The starting design is a nanobody against an arsenate reductase family protein from a Myxococcales bacterium.

Target sequence: MITLYGIPNCGSVKKAKDWLKDKGIDFQEVNWKKRPITRSEMSRFVEVKGLDVILNRRGMTWRKLGLKDQNLSPGELLDQLLEHQGLMKRPVIDKGGALIVGYDADAYEDFF

Starting nanobody: EVQLVESGGGLVQAGGSLRLSCVASGITLEFDELAWYRQPPGNERDWVATIYGDDTFEADSVKGRFTVSRDNAKNTLYLQMNSLEPEDTATYYCWDNDFDIWGQGTLVTVSS

Co-folded model of the target and the binder:
Amino acid sequence: MITLYGIPNCGSVKKAKDWLKDKGIDFQEVNWKKRPITRSEMSRFVEVKGLDVILNRRGMTWRKLGLKDQNLSPGELLDQLLEHQGLMKRPVIDKGGALIVGYDADAYEDFF
Amino acid sequence: EVQLVESGGGLVQAGGSLRLSCVASGITLEFDELAWYRQPPGNERDWVATIYGDDTFEADSVKGRFTVSRDNAKNTLYLQMNSLEPEDTATYYCWDNDFDIWGQGTLVTVSS
């Protein structure tokens, strides 16, 4: 089972979906604006890849929330991710428990 | 291949102006969150300005002097820099949030 997590109006998500379709790879799509990523799912993403890979510290959601200066613990950052899922890098693709984050066609060739 | 390429850097006198360009290939910038960062010599890479949809955001240090814009027909991000000061000397990078990719940078030197 392959599951792609993202939002539909994102260039990297569209590229990832198109790449999978062009390769004939079936997948389920989770749009986190319609079905928020659960605590179990987000905790697992962070466990497998780490906060530094999952958390987007450069985007406008991070800046608008003023999180840089708050010295949040890992648990507090997970809570922020759950409350503001735009903090998550996209897409996240789960292939049988293995994760790949973002769009990179060369990396996809090795991963799929 | 997904690439961002900056251009327009150079040597300019204080009070002068430059326009930086960032041309994308392999992706379409139209819907992406896009930003300019700069790295002064011997320092970390600092956020300069962001464009997302019709909204723009600028760091306090450049507000009123720098304007970020996008030309979707040319698939190009711009940074108009006016009233340049020696402290604006840096390598300027464009960044696409949706793909988490950077350009190679273009050097801006502002002499007093």

Numbering runs sequentially along each chain, without an antibody scheme. All structures and binding changes here are computed, not measured.

The nanobody sits on its CDRs and part of its framework. In CDR3, Asp98 and Phe99 meet the target's Cys10, Arg90 and the helix carrying Gly11, Ser12 and Lys15. Binder Trp95, Asp100 and framework Tyr37 gather around target Arg58, while Glu33, Trp47, Thr50 and Phe57 surround target Met60. Each variant is compared with the baseline, the best design up to that point.

## Variant 1: E33L and F99M

Glu33 in CDR1 lies against target Gly59 and Met60 and hydrogen-bonds to the Met60 backbone. Phe99 rests on target Gly11, Ser12, Lys15 and Tyr103. The modelled interaction gets much weaker, leaving no reliable placement. Leucine cannot make that side-chain hydrogen bond and methionine lacks a flat ring, so either could be responsible.

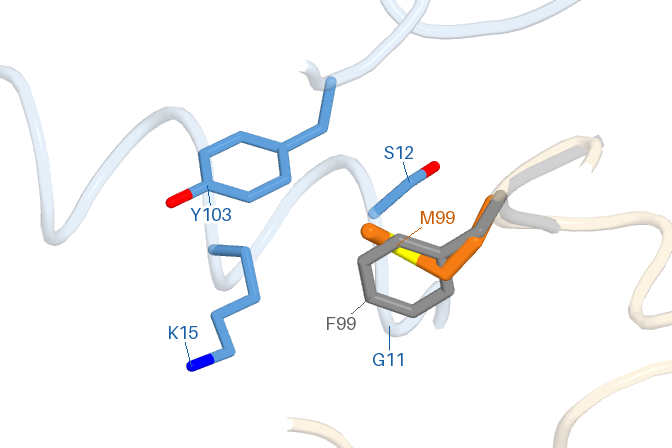
F99M overlaid on the baseline pose near target Gly11, Ser12, Lys15 and Tyr103, with the old side chain gray, the new one orange and target residues blue. Here and below, any dashes link polar atoms that lie close in one sampled model; only those that persist from model to model count as bonds in the text.

## Variant 2: D98N and F99S

Asp98 touches target Cys10, makes a backbone hydrogen bond to Ser12 and forms a salt bridge with Arg90. Phe99 covers the adjoining helix. This pair is predicted to weaken binding sharply, and the pose becomes uncertain. Removing both a charge and a large ring probably leaves CDR3 little to hold with.

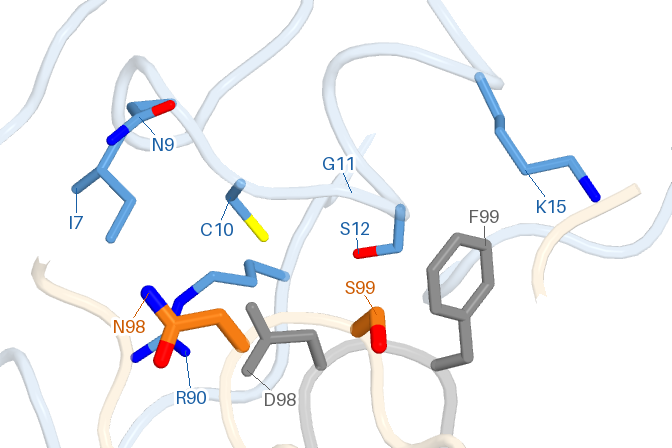
D98N and F99S beside target Cys10, Ser12, Lys15 and Arg90.

## Variant 3: E33Q

Glu33, which bonds to the target's Met60 backbone, becomes its neutral amide counterpart. Predicted binding falls steeply, with no dependable pose. Glutamine has nearly the same shape and can still hydrogen-bond, so the charge may matter in this setting.

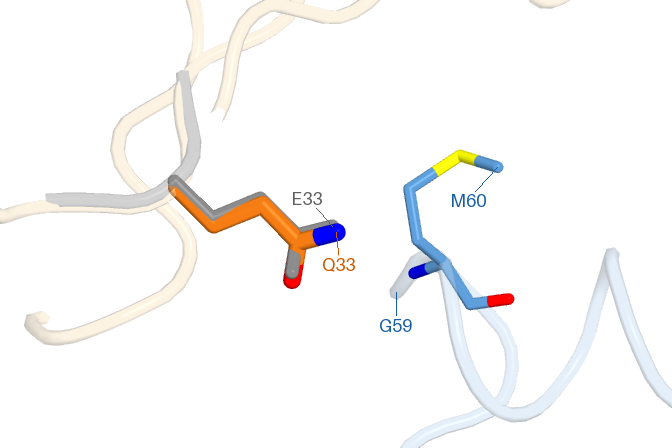
E33Q overlaid on the baseline pose by target Gly59 and Met60.

## Variant 4: D98Y

This substitution replaces only Asp98, the partner of target Cys10, Ser12 and Arg90. The modelled interaction becomes far weaker and has no clear geometry. Tyrosine cannot form the salt bridge and may be too bulky here.

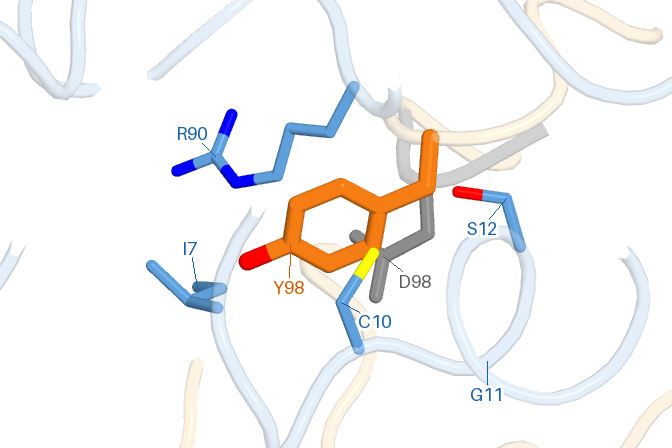
D98Y among target Cys10, Ser12 and Arg90.

## Variant 5: D32E and D54E

Asp32 in CDR1 only grazes target Gly11, and Asp54 in CDR2 has no consistent contact. Lengthening both is predicted to strengthen binding greatly, and this becomes the baseline.

Glu32 now hydrogen-bonds to the Gly11 backbone, while Glu54 still has no regular partner. Binder Tyr52 gains contact with target Met60 and a hydrogen bond to Arg90, and binder Asp55 pairs with target Lys64. The bonds from Tyr37 to the target's Arg58 backbone and from Asp98 to target Ser12 disappear. The extra reach of Glu32 is a plausible cause, though the two substitutions are not separated.

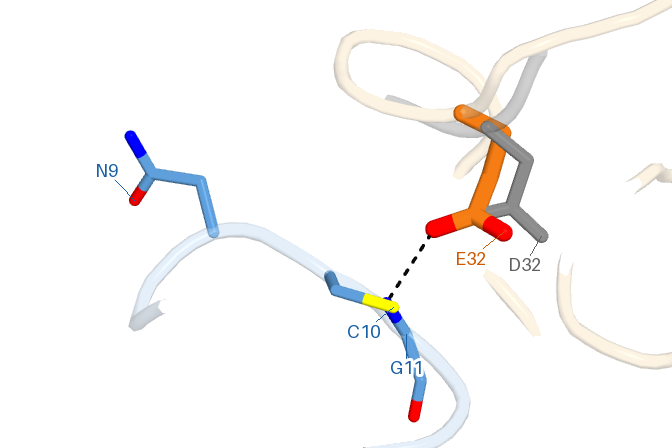
D32E next to target Asn9, Cys10 and Gly11.

## Variant 6: F31D and Y52D

Phe31 in CDR1 leans on target Asn9, and Tyr52 in CDR2 spans target Met60 and Arg90. With both turned into aspartate, the modelled interaction is much weaker and cannot be placed with confidence. Aspartate is probably too short to do both of Tyr52's jobs, but the loss at position 31 could contribute.

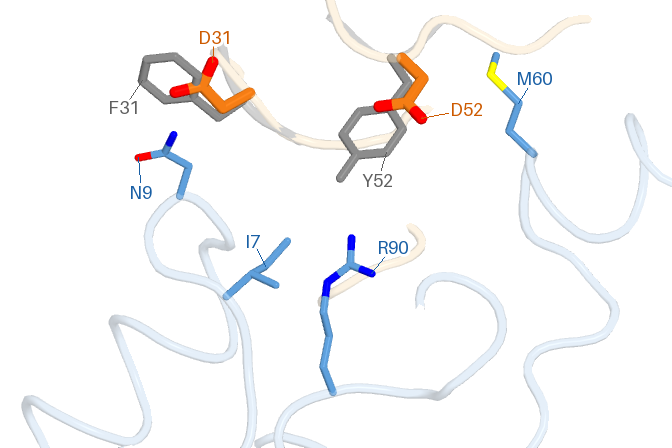
Y52D and F31D overlaid on the baseline pose near target Asn9, Met60 and Arg90.

## Variant 7: E33F and F99Y

Glu33 still bonds to the target's Met60 backbone, and Phe99 still covers Gly11, Ser12, Lys15 and Tyr103. A large drop in predicted binding follows, with no trustworthy pose. Phenylalanine at 33 offers no side-chain hydrogen bond, although the added hydroxyl at 99 may also fit poorly.

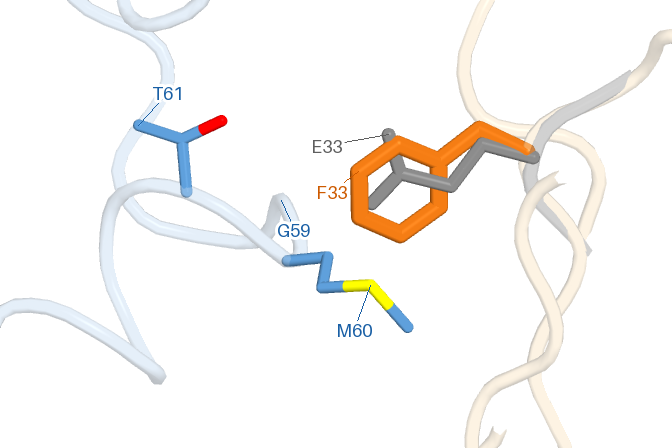
E33F overlaid on the baseline pose beside target Gly59, Met60 and Thr61.

## Variant 8: F57H and D98S

Phe57 in CDR2 now lies against target Arg63, and Asp98 touches Cys10 and pairs with Arg90. The modelled interaction gets weaker. His57 keeps the Arg63 contact, while Ser98 settles against target Ser12 with a backbone hydrogen bond. The missing salt bridge seems the likelier cost.

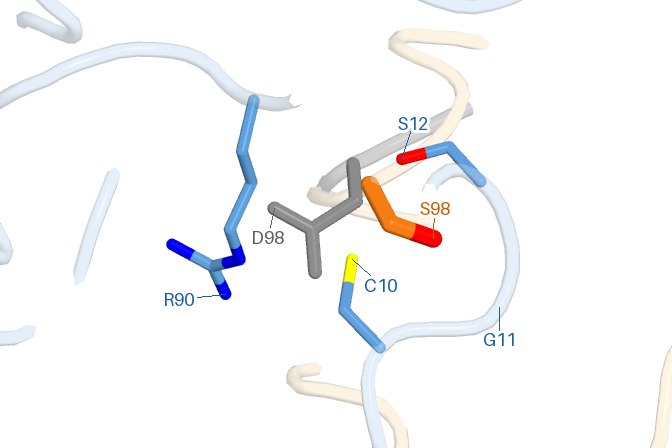
D98S near target Cys10, Ser12 and Arg90.

## Variant 9: E33Q

The amide is tried on the current baseline, where Glu33 contacts target Gly59 and Met60 as before. It is again predicted to weaken binding severely, without a settled pose. The longer side chains at 32 and 54 apparently do not make the charge dispensable.

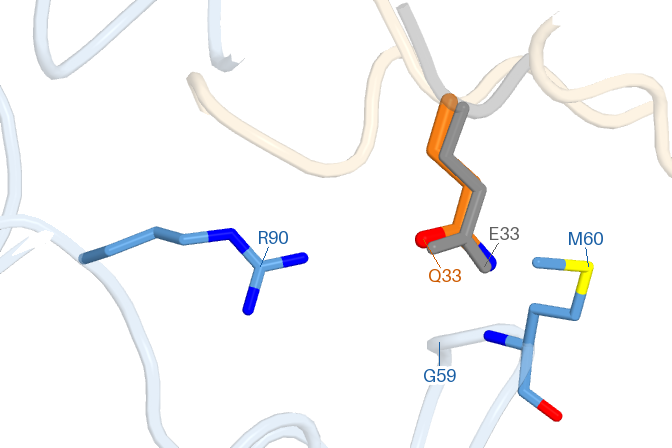
E33Q with target Gly59, Met60 and Arg90.

## Variant 10: E32N and Y52D

Glu32 holds the target's Gly11 backbone, and Tyr52 links target Met60 and Arg90. The modelled interaction weakens greatly. Asn32 only brushes Gly11, and Asp52 finds no stable partner. Binder Asp98 gains hydrogen bonds to target Gly11 and Ser12 but packs less against Arg90, and the Asp55 salt bridge and Phe57 contact are lost. Both new side chains look too short.

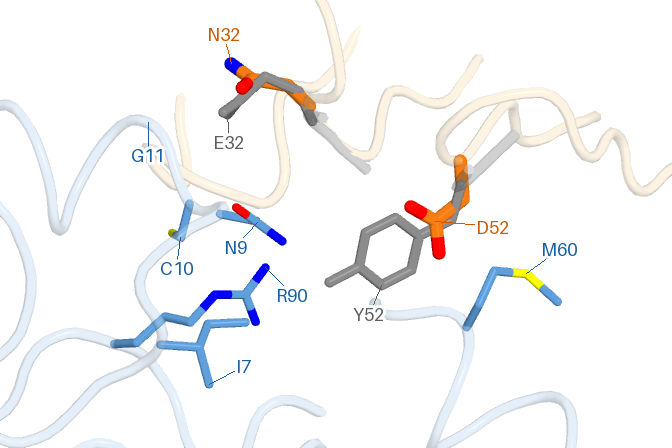
E32N and Y52D near target Gly11, Met60 and Arg90.

## Variant 11: F31D and F57V

Phe31 rests on target Asn9 and Phe57 on target Arg63. Replacing both rings is predicted to strengthen binding, giving a new baseline. Asp31 only skims target Asn9, Cys10 and Gly11, but Val57 touches both Met60 and Arg63, and Tyr52 now packs against Arg90. A smaller residue at 57 may let CDR2 sit closer, or the added acid may suit this basic surface. In hindsight, Y52D is the stronger suspect in variant 6.

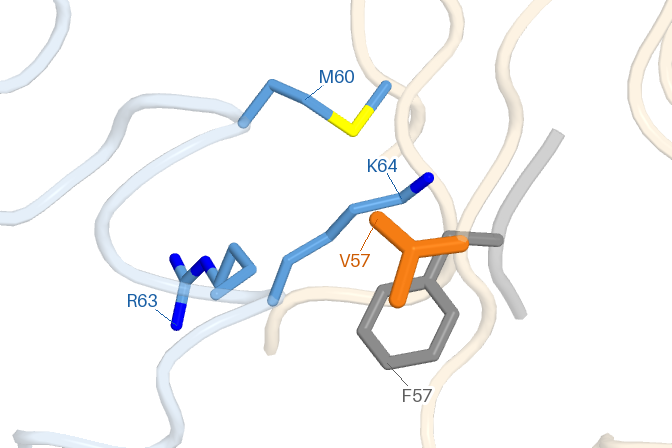
F57V beside target Met60, Arg63 and Lys64.

## Variant 12: E32T

Glu32, with its bond to the target's Gly11 backbone, is changed alone. The modelled interaction gets far weaker. Thr32 hardly reaches Gly11, and binder Asp98 loses its packing against target Cys10 and Arg90. Aspartate, asparagine and threonine all miss this bond, which suggests that length matters.

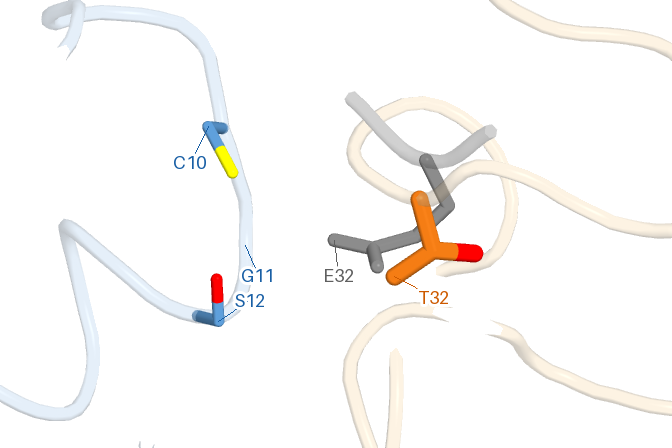
E32T by target Cys10, Gly11 and Ser12.

## Variant 13: Y52E

Tyr52 now packs against target Met60 and Arg90 and hydrogen-bonds to Arg90 and the Asn9 backbone. Glutamate here is predicted to weaken binding. It does form a salt bridge with Arg90, but that apparently cannot replace the ring's packing and the hydroxyl's reach.

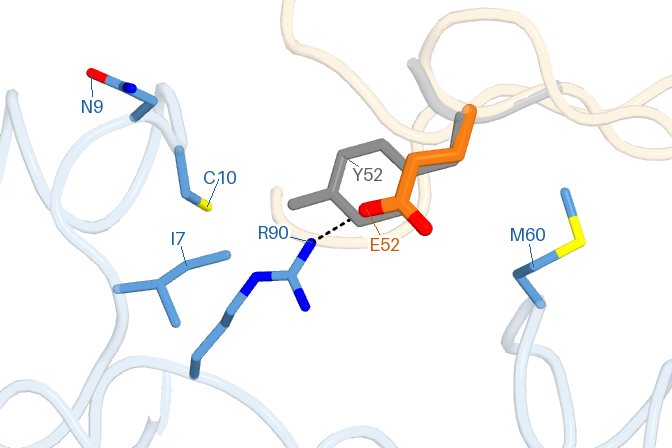
Y52E among target Asn9, Met60 and Arg90.

## Variant 14: D98H and D100R

These CDR3 aspartates form salt bridges, Asp98 with target Arg90 and Asp100 with target Arg58. The pair leaves the modelled interaction much weaker. His98 touches target Cys10 and hydrogen-bonds to Ser12 and Arg90. Arg100 bonds to target Asn56 but sits near the positive Arg58 and Lys89. Lost ion pairs and added repulsion probably outweigh the new contacts.

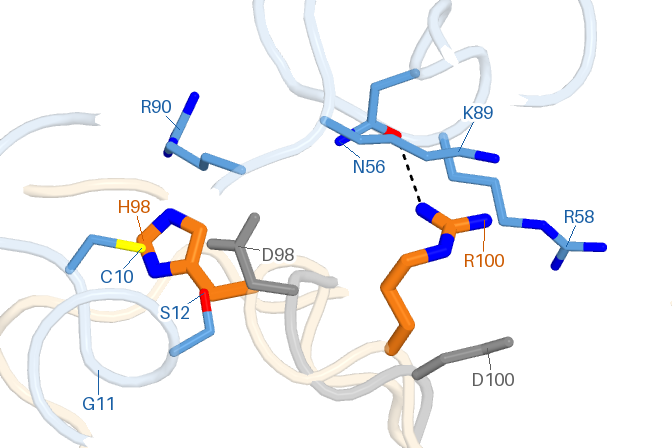
D98H and D100R near target Asn56, Arg58, Lys89 and Arg90.

## Variant 15: T56Y

Thr56 in CDR2 makes only glancing contact with target Met60 and Lys64. Predicted binding is essentially unchanged, so the baseline stays. Tyr56 is just as peripheral, and its ring seems to find nothing to cover.

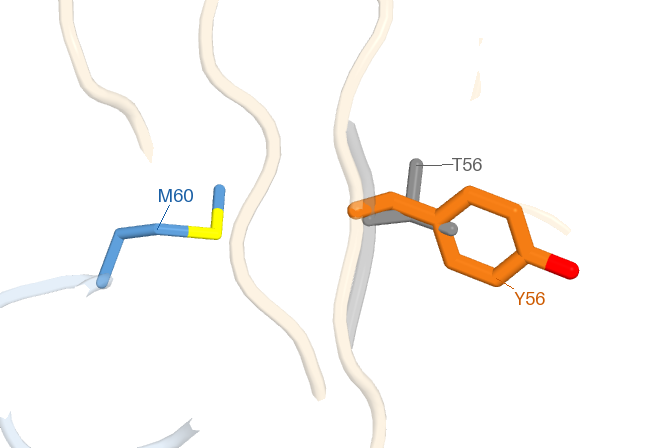
T56Y near target Met60.

## Variant 16: E33Q

In this baseline, Glu33 has a salt bridge to target Arg90 alongside its Gly59 and Met60 contacts. This time the modelled interaction gets stronger, and the substitution is kept.

Gln33 retains only the hydrogen bond to the Met60 backbone. Binder Asp31 comes to rest on target Asn9, and Tyr52 loses its packing against Arg90. These contacts do not explain the gain. Since variant 9, only F31D and F57V have been added, so one possibility is that Asp31 now supplies enough negative charge to CDR1.

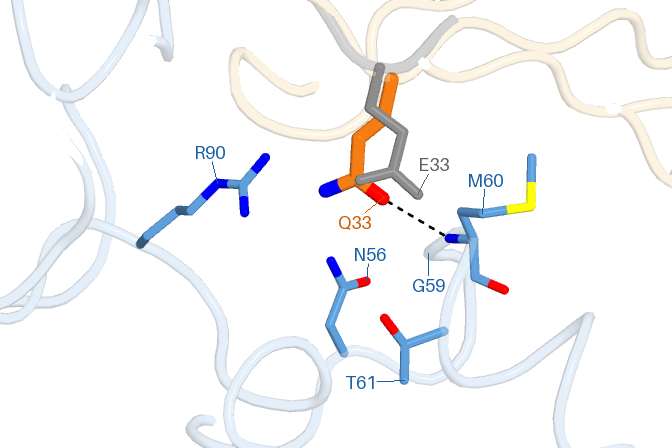
E33Q beside target Gly59, Met60 and Arg90.

## Variant 17: D31H and V57M

Asp31 touches target Asn9, and Val57 touches target Met60 and Arg63. The modelled interaction stays about the same, and neither substitution is kept. His31 preserves the Asn9 contact, while Met57 extends to target Lys64 as well. Both positions seem tolerant, unless the effects cancel, which casts doubt on a purely charge-based explanation of variant 16.

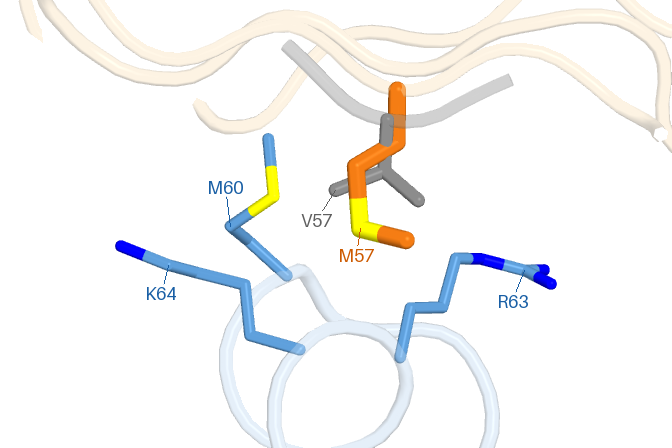
V57M with target Met60, Arg63 and Lys64.

## What this target wants from a binder

The best design is variant 16, carrying F31D, D32E, E33Q, D54E and F57V. It has a confidently modelled interface and is predicted to bind far more strongly than the start.

Final nanobody: EVQLVESGGGLVQAGGSLRLSCVASGITLEDEQLAWYRQPPGNERDWVATIYGEDTVEADSVKGRFTVSRDNAKNTLYLQMNSLEPEDTATYYCWDNDFDIWGQGTLVTVSS

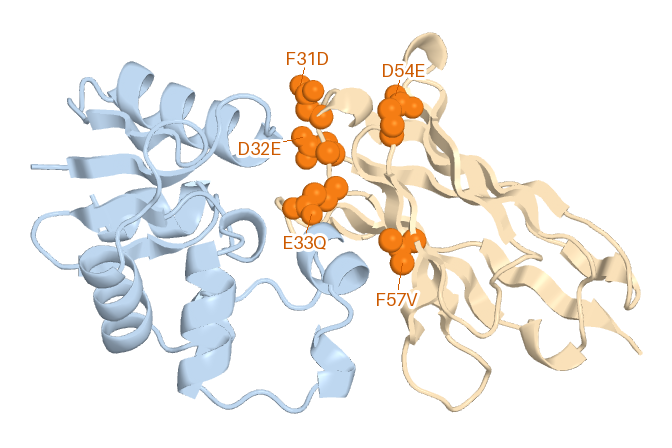
The final complex, with the target pale blue, the binder pale orange and side chains that differ from the start as orange spheres.

The predictions favor a glutamate at binder position 32 that reaches the target's Gly11 backbone, a tyrosine at 52 spanning Met60 and Arg90, and an aspartate at 98 paired with Arg90. Position 33 appears to need a hydrogen bond to the Met60 backbone, with the choice of glutamate or glutamine depending on the rest of the binder.

Phe99 is worth keeping against the Gly11 helix, though it is never changed alone. Binder Tyr37 and Trp47 at target Arg63, Asp55 at Lys64, Trp95 at Arg58 and Asn97 at Asn56 support the interface but are untested. Valine or methionine suits position 57, and positions 31 and 56 appear to allow some freedom.

The predictions argue against short side chains at 32, acids in place of Tyr52, nonpolar residues at 33, removing the charge at 98, and placing positive charge near the target's Arg58 and Lys89.